# Covering the Tyr15 helix of a WXG100 protein with a nanobody

## The surface to be covered

Let us begin with the surface itself. The target was a WXG100 family type VII secretion target from *Streptomyces*, one of a family of small, largely helical secreted proteins. The patch covered by the binder had two helical parts: one running from Tyr15 to Gln23, the other from Asp80 to Arg85. Beside them lay a loop, Thr86 to Glu88, and two strand residues, Asp11 and Gln89. The chemistry was mixed. Tyr15, Ala16, Ala19 and Leu83 offered nonpolar contact, Asp11, Asp80 and Glu88 carried negative charge, and Arg20 and Arg22 carried positive charge.

The target sequence: MGGHDDEKLVDSPLYADLARLRQSVAGQQDHIAATLDRAASDMGGGGVWEGPVAKTFASEVEGRKGEVHRLAQEIVDAVDAVLSRTPEQVPLSQAQLYRRAV

The binder was a nanobody, which meets its target mainly through three loops, CDR1, CDR2 and CDR3. Its residues are numbered sequentially along the chain, not by an antibody scheme.

The starting binder: QVQLVESGGGLVQAGGSLRLSCAASGITIRFAIMAWYRQDPGKQRALVARIFGKGRATYDDSVKGRFTISRDNAKNTVHLQMNSLKPEDTAVYYCNAKDFVTGEDYWGQGTQVTVSS

In silico complex, binder last:
């Protein structure tokens, strides 16, 4: 249908998917860090290991937390850059084309 | 767990000003379309102002030039500056969020605005 239907703006499903992706990456970073903190704590206290193995594992956990943080920030920054260029609303026809592709 | 809490309503003389605030928790407003609606007794809620995540704002014709919607993503708040108030602006004002992340609409409890002659 012609120009009036194409002029109606609806919420962009691409923008919504990008927003969900961005928040998911941030949330998973936090979850991974918390899980690693629990594993490191369990090794040292009343957990499975004692002595040098526990100390080595705890040191590795701190290094890996740093790497996860840096990588997640890079992904978030990349998604934020795309979000800044992505319209929040689009013509209905454009939204329908996107929905079919996904 | 999502809450929108309005404040700033009250009684004001015609020609006066009020600033409504909406504090959001449980969501980030960065990825939401925020809006103010108002409800007269016995009527459906009517859109007053809307502000998109990137800051573009739209207004009902009856309030253009008098009301300004704004957002503060860092504080997770939205405001409605209401100037040159008229008795016709008397209503309960509601904060609304259409959240892209959760896919849900959220509503506050409302704040009463009363404009006396």
């Amino acid at each position: 249908m012609g120009g009036h239907d194409d002029e109606k703006l609806v919420d962009s499903p691409l923008y919504a998917d990008l927003a969900r992706l961005r928040q998911s990456v941030a949330g998973q970073q936090d979850h991974i860090a918390a899980t690693l903190d629990r594993a490191a704590s369990d090794m040292g206290g009343g957990g499975v290991w004692e002595g040098p193995v526990a100390k080595t594992f705890a040191s590795e956990v701190e290094g890996r937390k740093g790497e996860v943080h840096r990588l997640a920030q890079e992904i978030v920054d990349a998604v934020d850059a795309v979000l800044s260029r992505t319209p929040e609303q689009v013509p209905l026809s454009q939204a329908q084309l996107y929905r079919r592709a996904v | 767990q999502v809450q929108l809490v309005e404040s700033g309503g009250g009684l004001v003389q015609a020609g006066g000003s009020l600033r409504l605030s909406c504090a959001a928790s449980g969501i980030t407003i960065r990825f939401a379309i925020m809006a103010w609606y108002r409800q007269d007794p016995g009527k459906q809620r009517a859109l007053v102002a809307r502000i998109f995540g990137k800051g573009r704002a739209t207004y009902d014709d009856s309030v253009k030039g008098r009301f300004t919607i704004s957002r503060d993503n860092a504080k997770n708040t939205v405001h409605l500056q209401m100037n040159s108030l008229k008795p016709e602006d008397t209503a309960v004002y509601y904060c609304n969020a259409k959240d892209f992340v959760t896919g849900e609409d959220y509503w506050g409890q409302g704040t009463q605005v009363t404009v006396s002659s």

In the starting model, CDR1 placed the binder's Arg30 in a salt bridge with target Asp80 and its Phe31 among Tyr15, Ala19, Arg22, Gln23 and Leu83. CDR2 supplied Phe52, Gly53 and Lys54 around Glu88 and Gln89. CDR3 brought Lys98, Phe100 and Val101 to Asp11 and the first helix.

Everything said here about structure and binding came from a model's plausible estimates; none of it was measured. Each variant was compared with the reference, meaning the best design up to that point.

## CDR2 at the Glu88 loop, and the aromatic residues

The first variant carried p.Lys54Ser in CDR2. It came out behind in the prediction, so the starting design remained the reference. Lys54 had touched Ser84 and Glu88, and its side chain had hydrogen-bonded to the target backbone at Leu83, Ser84 and Thr86, while its own backbone bonded to Glu88. For Ser54 the model gave no dependable placement. A likely reason is that serine is short and uncharged, and so a poor stand-in for a long, positive side chain beside Glu88.

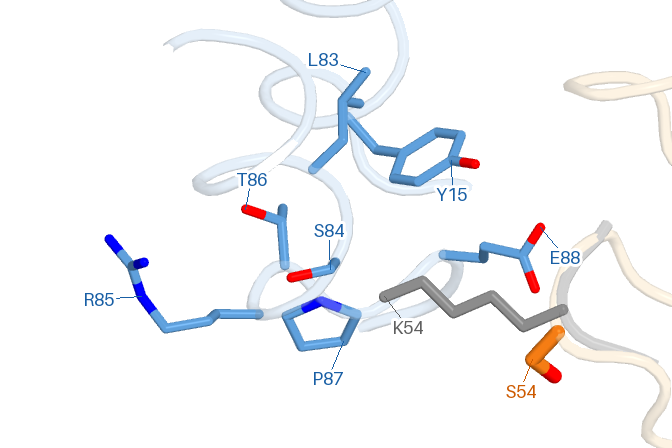
p.Lys54Ser near target residues Tyr15, Leu83, Ser84, Arg85, Thr86, Pro87 and Glu88, with the old side chain in gray, the new one in orange, the target in blue, and the variant laid onto the reference's pose. Dashes in these pictures mark polar contacts in a single prediction; the discussion ignores those that don't recur across predictions.

The second variant joined two substitutions, p.Phe31Tyr/p.Phe52Leu, in CDR1 and CDR2. It was predicted to be deleterious, and the reference stayed as it was. Phe31 had sat against Tyr15, Ala19, Arg22, Gln23 and Leu83, whereas Phe52 had touched only Gln89. Neither new residue could be placed with confidence. Tyrosine added a polar hydroxyl and leucine removed an aromatic ring, but the pair did not reveal which change mattered.

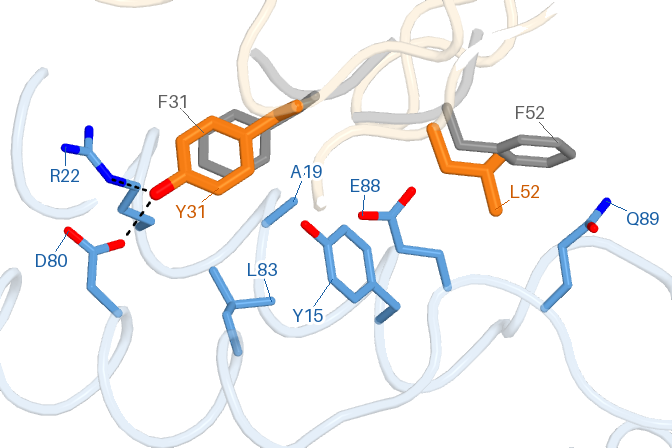
p.Phe31Tyr/p.Phe52Leu near target residues Tyr15, Ala19, Arg22, Asp80, Leu83, Glu88 and Gln89.

The next variant moved to CDR3 with p.Phe100Trp. The modelled interaction got weaker, and Phe100 was kept. That phenylalanine had lain against Asp11, Tyr15 and Ala16, with its backbone hydrogen-bonded to Arg20. The model offered no trustworthy contacts for Trp100. Tryptophan is also aromatic but larger, so its extra bulk may have been the difficulty.

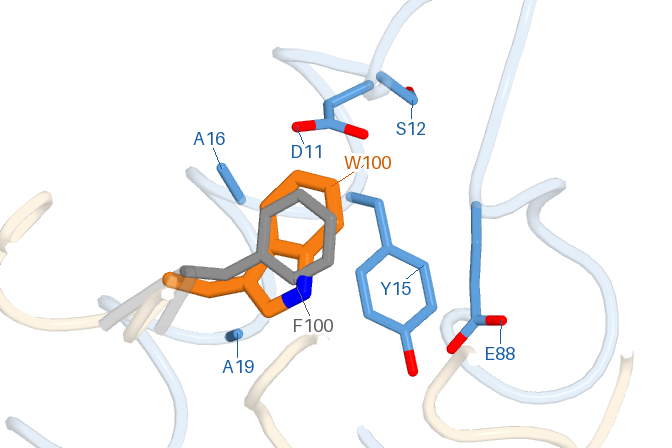
p.Phe100Trp near target residues Asp11, Ser12, Tyr15, Ala16, Ala19 and Glu88.

Position 52 then returned on its own, as p.Phe52Met. This variant came out far ahead in the prediction and became the new reference, carrying Met52 forward. Phe52 had touched Gln89 alone; Met52 touched both Glu88 and Gln89. Methionine is nonpolar like phenylalanine but flexible and without a ring, which may have let it adapt to this edge of the target.

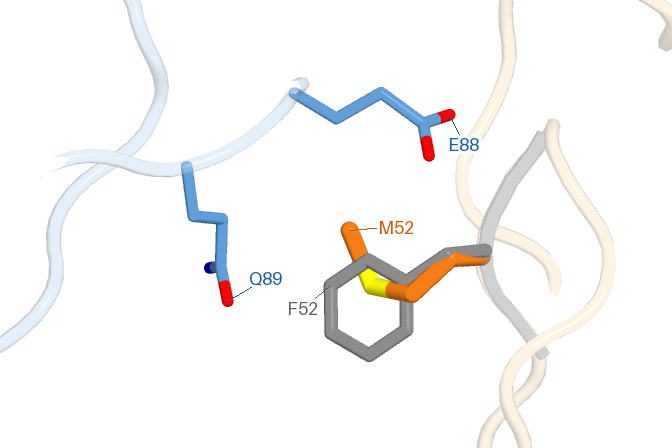
p.Phe52Met near target residues Glu88 and Gln89.

## CDR3 along the first helix

With Met52 in place, p.Val101Ile was tried in CDR3. It was predicted to impair binding, and Val101 stayed. The valine had touched Ala19 and Gln23, and its backbone had hydrogen-bonded to Arg20. Ile101 kept that backbone bond and the Gln23 contact but lost Ala19. Elsewhere, Phe100 let go of Ala16, while Lys54 gained Tyr15. Isoleucine is only slightly larger than valine, so the lost alanine contacts may reflect a small misfit in this setting.

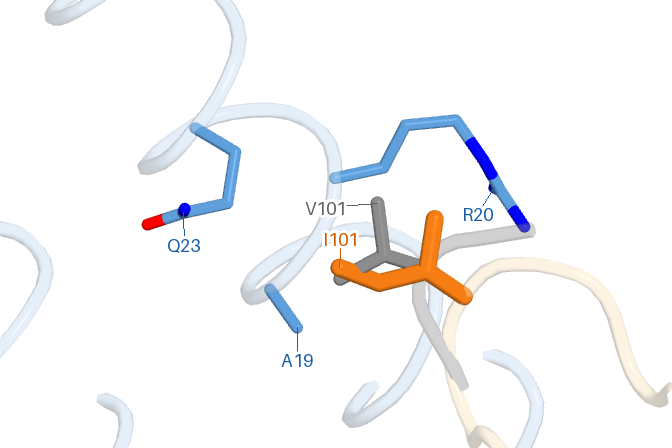
p.Val101Ile near target residues Ala19, Arg20 and Gln23.

The following variant combined p.Gly53Ala/p.Phe100Ala, one substitution in CDR2 and one in CDR3. It came out far behind in the prediction, and neither was kept. Gly53 had given a backbone hydrogen bond to Glu88. Phe100 had touched Asp11, Tyr15, Ala16 and Glu88. Neither alanine received a reliable placement. Losing the large aromatic side chain at 100 probably hurt, though the effect of Ala53 could not be separated from it.

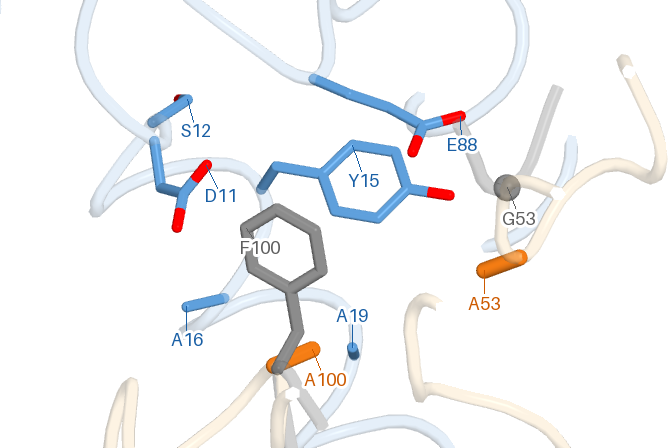
p.Gly53Ala/p.Phe100Ala near target residues Asp11, Ser12, Tyr15, Ala16, Ala19 and Glu88.

Still in CDR3, the next variant was p.Lys98His. It was predicted to be beneficial, and His98 joined Met52 in the new reference. Lys98 had made a salt bridge with Asp11. His98 replaced it with a hydrogen bond to the same aspartate and also lay against it, although Phe100 lost its contact with Ala16. Histidine can pair a polar interaction with the broad surface of its ring, which may have suited Asp11.

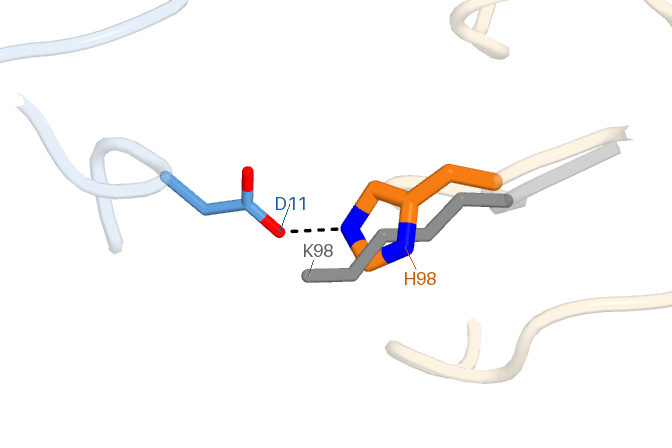
p.Lys98His near target residue Asp11.

## The Asp11–Gln89 strands and the neighboring loops

Now to Ile33, a CDR1 residue with only a marginal contact, to the target's Gln89. The variant was p.Ile33Asn. It came out behind in the prediction, and Ile33 was retained. Asn33 had an equally marginal contact, now with Asp11. Around it, Lys54 gained Tyr15, Arg56 gained a hydrogen bond to Gln89, and Phe100 regained Ala16. Against that, His98 no longer lay against Asp11, Phe100 lost Glu88, and Val101 lost Arg20. The polar side chain may have disturbed the neighboring contacts, but gains and losses were mixed and did not settle the matter.

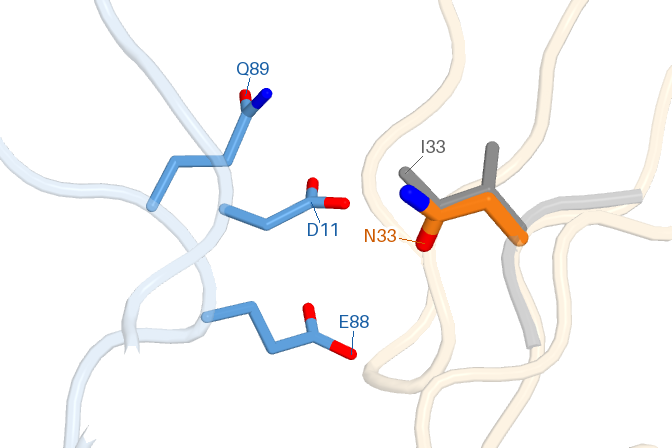
p.Ile33Asn near target residues Asp11, Glu88 and Gln89.

CDR2 came next, with p.Gly53Lys/p.Lys54Thr. The modelled interaction got weaker, and both original residues stayed. Gly53 had contributed its backbone bond to Glu88. Lys53 kept that bond and added a great deal: a salt bridge with Glu88, a side-chain hydrogen bond to the backbone of Thr86, and contact with Tyr15, Ser84 and Glu88. Thr54, however, held no lasting contact where Lys54 had made many. The whole pose shifted as well: Phe31 lost Ala19 and Gln23 while gaining Asp80 and a backbone hydrogen bond to Tyr15, and Met52 lost Gln89. A positive charge at 53 apparently did not make up for these losses, although the two substitutions were never tested apart.

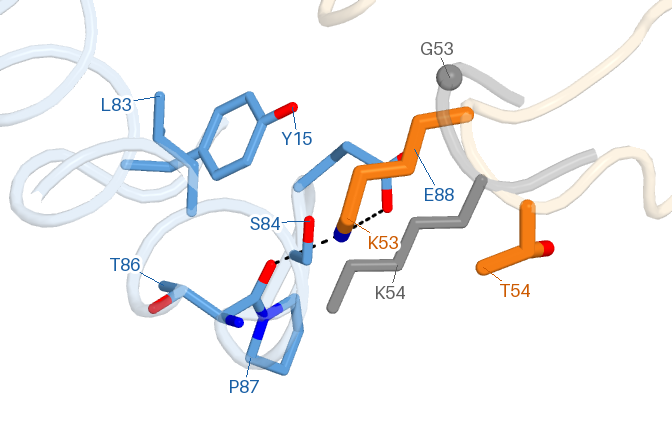
p.Gly53Lys/p.Lys54Thr near target residues Tyr15, Leu83, Ser84, Thr86, Pro87 and Glu88, with the old binder laid onto the new pose.

The next variant was p.Val101Ile/p.Thr102Ser, both in CDR3. It came out ahead in the prediction, and Ile101 and Ser102 were carried forward with Met52 and His98. Val101 had touched Ala19 and Arg20 and used its backbone to hydrogen-bond to Arg20; Ile101 did exactly the same. Residue 102 had no steady target contact before or after. The one recorded gain was Lys54 against Tyr15. The contacts therefore did little to explain the improvement. Ile101 had fared worse earlier, but beside Lys98 and without Ser102, so neither substitution could be given the credit.

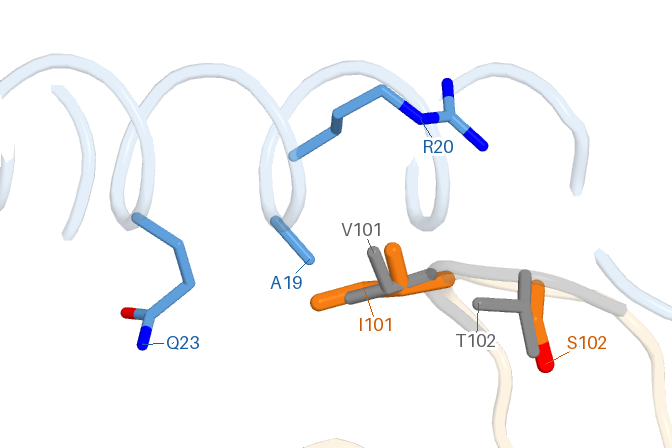
p.Val101Ile/p.Thr102Ser near target residues Ala19, Arg20 and Gln23.

Position 54 was then changed to glycine, p.Lys54Gly. This came out far behind in the prediction, and Lys54 remained. In the current reference it had touched Tyr15, Ser84 and Glu88, bonded through its side chain to the backbone of Leu83, Ser84 and Thr86, and bonded through its own backbone to Glu88. No confident contacts emerged for Gly54. Glycine has no side chain to replace lysine's reach or charge, which probably accounts for much of the loss.

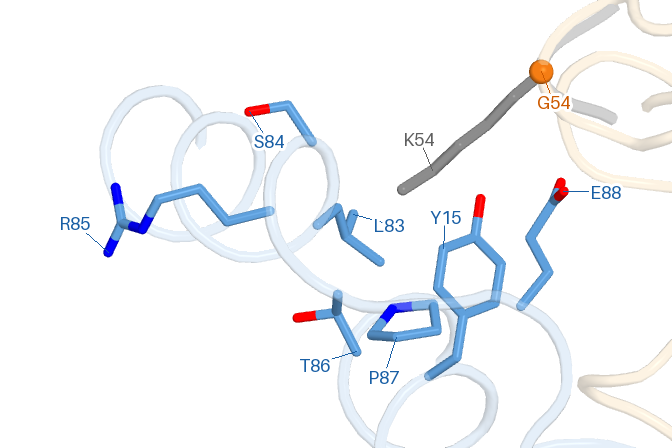
p.Lys54Gly near target residues Tyr15, Leu83, Ser84, Arg85, Thr86, Pro87 and Glu88, with the variant laid onto the reference's pose.

## CDR1 and CDR3 on the helical face

The next variant changed both ends of the CDR3 contact, p.His98Asn/p.Ile101Asn. It was predicted to be strongly deleterious, and the reference was unchanged. His98 had held Asp11 by a hydrogen bond and direct contact; Ile101 had covered Ala19 and Arg20, with its backbone bond to Arg20. The model settled on no clear position for either asparagine. Putting a polar side chain at 101, beside Ala19, may have been costly, but the pair left each share unknown.

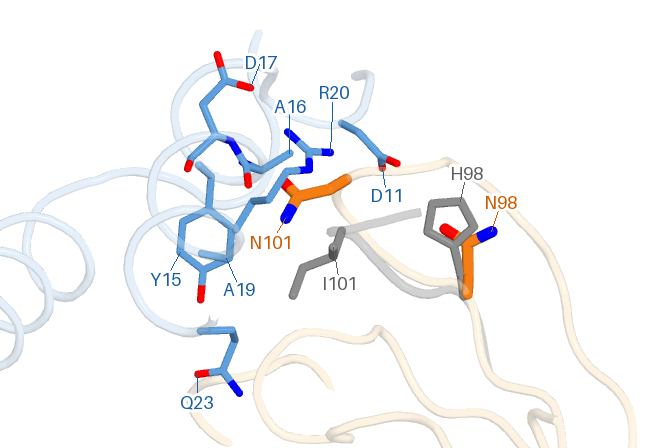
p.His98Asn/p.Ile101Asn near target residues Asp11, Tyr15, Ala16, Asp17, Ala19, Arg20 and Gln23, with the variant laid onto the reference's pose.

Position 33 came back as p.Ile33Tyr. It came out far behind in the prediction, so Ile33 was kept again. On paper the new residue did more, since Tyr33 touched Glu88 and Gln89 where Ile33 had barely met Gln89. But Met52 lost Glu88, and Ile101 lost its side-chain contact with Arg20. The larger tyrosine may have crowded its neighbors, though these modest losses did not fully explain so large a drop.

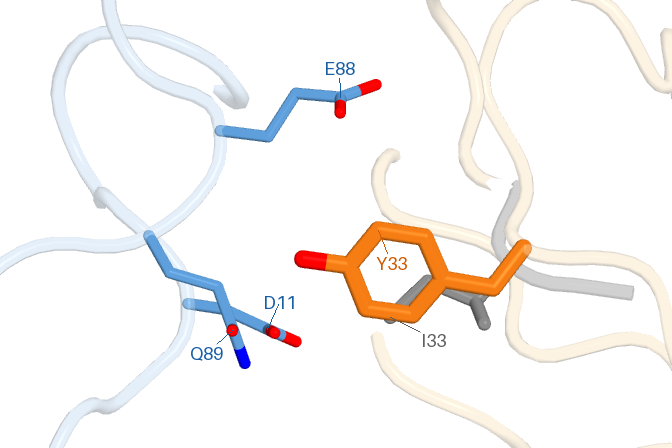
p.Ile33Tyr near target residues Asp11, Glu88 and Gln89.

Then came p.Arg30Tyr/p.Ile101Leu, spanning CDR1 and CDR3. The modelled interaction got much weaker, and neither change was adopted. Arg30 had made its salt bridge with Asp80 despite sitting close to the like-charged Arg22. Ile101 had covered Ala19 and Arg20. No firm placement was available for Tyr30 or Leu101. Tyrosine could not replace arginine's positive charge opposite Asp80, a plausible part of the loss, but the contribution of Leu101 stayed hidden.

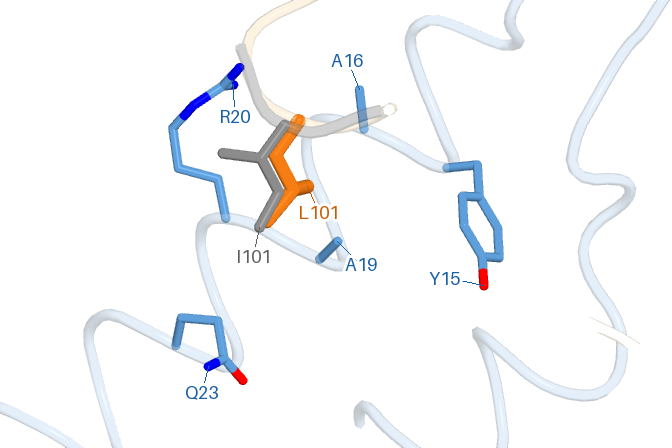
The p.Ile101Leu part of the variant near target residues Tyr15, Ala16, Ala19, Arg20 and Gln23, laid onto the reference's pose.

The following variant was p.Phe31Arg/p.Ile101Val. It was predicted to impair binding severely, and Phe31 and Ile101 stayed. Phe31 had rested among Tyr15, Ala19, Arg22, Gln23 and Leu83, and the model could not position its replacement, or Val101, reliably. Arginine brought a positive charge close to the target's Arg22 and gave up an aromatic ring, which probably counted against it. Val101 was a return to the starting residue, but its share could not be separated.

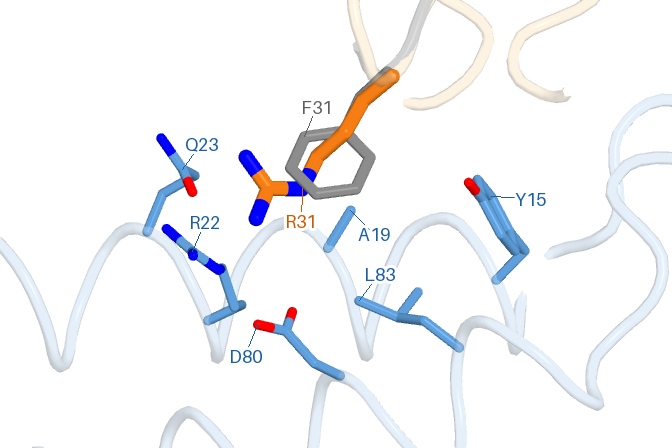
The p.Phe31Arg part of the variant near target residues Tyr15, Ala19, Arg22, Gln23, Asp80 and Leu83, laid onto the reference's pose.

Position 101 was next tested alone, as p.Ile101Trp. It came out far behind in the prediction, and Ile101 was retained. The isoleucine's contacts with Ala19 and Arg20, and its backbone bond to Arg20, had no dependable counterpart in the variant. Tryptophan is much larger than isoleucine, and the space beside the helix may not have accommodated it.

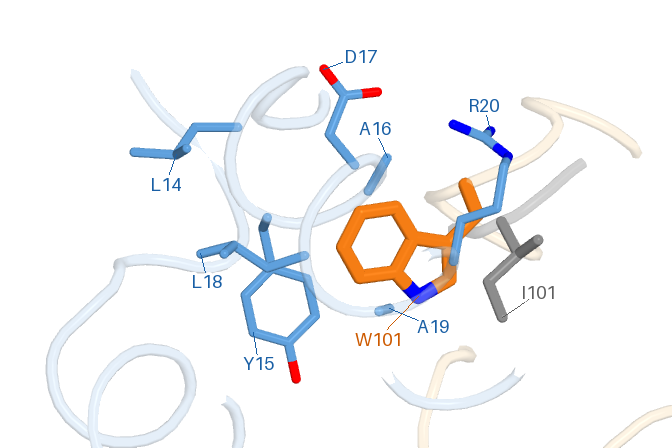
p.Ile101Trp near target residues Leu14, Tyr15, Ala16, Asp17, Leu18, Ala19 and Arg20, with the variant laid onto the reference's pose.

Another variant isolated position 30 with p.Arg30Thr. It was predicted to be deleterious, and Arg30 stayed. The salt bridge with Asp80 disappeared, leaving Thr30 with only a faint contact to Tyr15, while Ile101 gained Gln23. Losing the positive charge opposite Asp80 probably outweighed any relief from moving it away from Arg22.

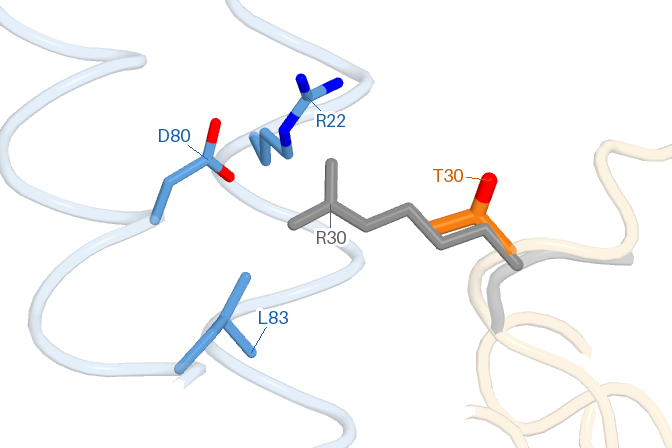
p.Arg30Thr near target residues Arg22, Asp80 and Leu83.

## The design that remained

That was the last variant. The overall best was the reference carrying p.Phe52Met/p.Lys98His/p.Val101Ile/p.Thr102Ser, which came out far ahead of the starting design in the prediction. Its modelled interface was held with only moderate confidence.

The final binder: QVQLVESGGGLVQAGGSLRLSCAASGITIRFAIMAWYRQDPGKQRALVARIMGKGRATYDDSVKGRFTISRDNAKNTVHLQMNSLKPEDTAVYYCNAHDFISGEDYWGQGTQVTVSS

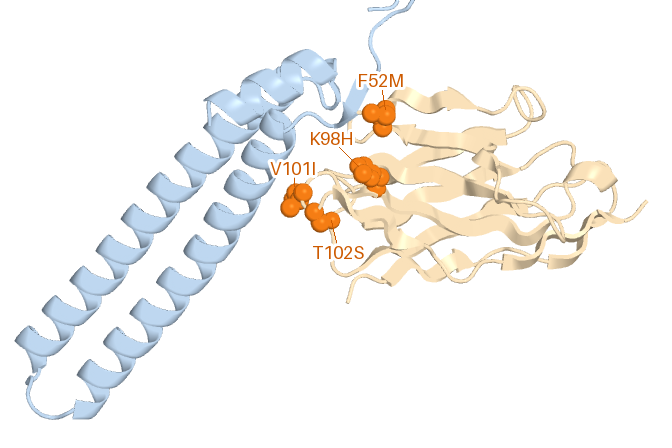
The whole final complex, with the target in pale blue, the binder in pale orange, and the side chains that differ from the start as orange spheres.

## What this target wants from a binder

The predictions favored a long, positive side chain at 54, reaching the Leu83–Glu88 region. Serine and glycine each did worse there alone, and threonine did worse alongside Lys53. They also favored a positive charge at 30 to meet Asp80: threonine alone was worse, and tyrosine failed in company.

Aromatic contact with the first helix mattered too. At 100, phenylalanine was preferred to the larger tryptophan; alanine fared badly, but only together with Ala53. Phenylalanine at 31 was the safest choice, although tyrosine and arginine were tried there only in pairs.

At the Glu88–Gln89 edge, flexible, nonpolar methionine at 52 was clearly preferred to phenylalanine, while leucine was never tested alone. Gly53 was best left in place, with the caveat that both of its replacements came in pairs. At 98, histidine was favored over lysine for meeting Asp11.

Position 101 called for a medium-sized nonpolar residue, and tryptophan was a poor choice. Isoleucine's advantage over valine depended on context and may have involved Ser102. At 33, the predictions favored keeping isoleucine over asparagine or tyrosine, a reminder that a residue with little contact of its own can still matter, and that added contacts do not guarantee a better predicted binder.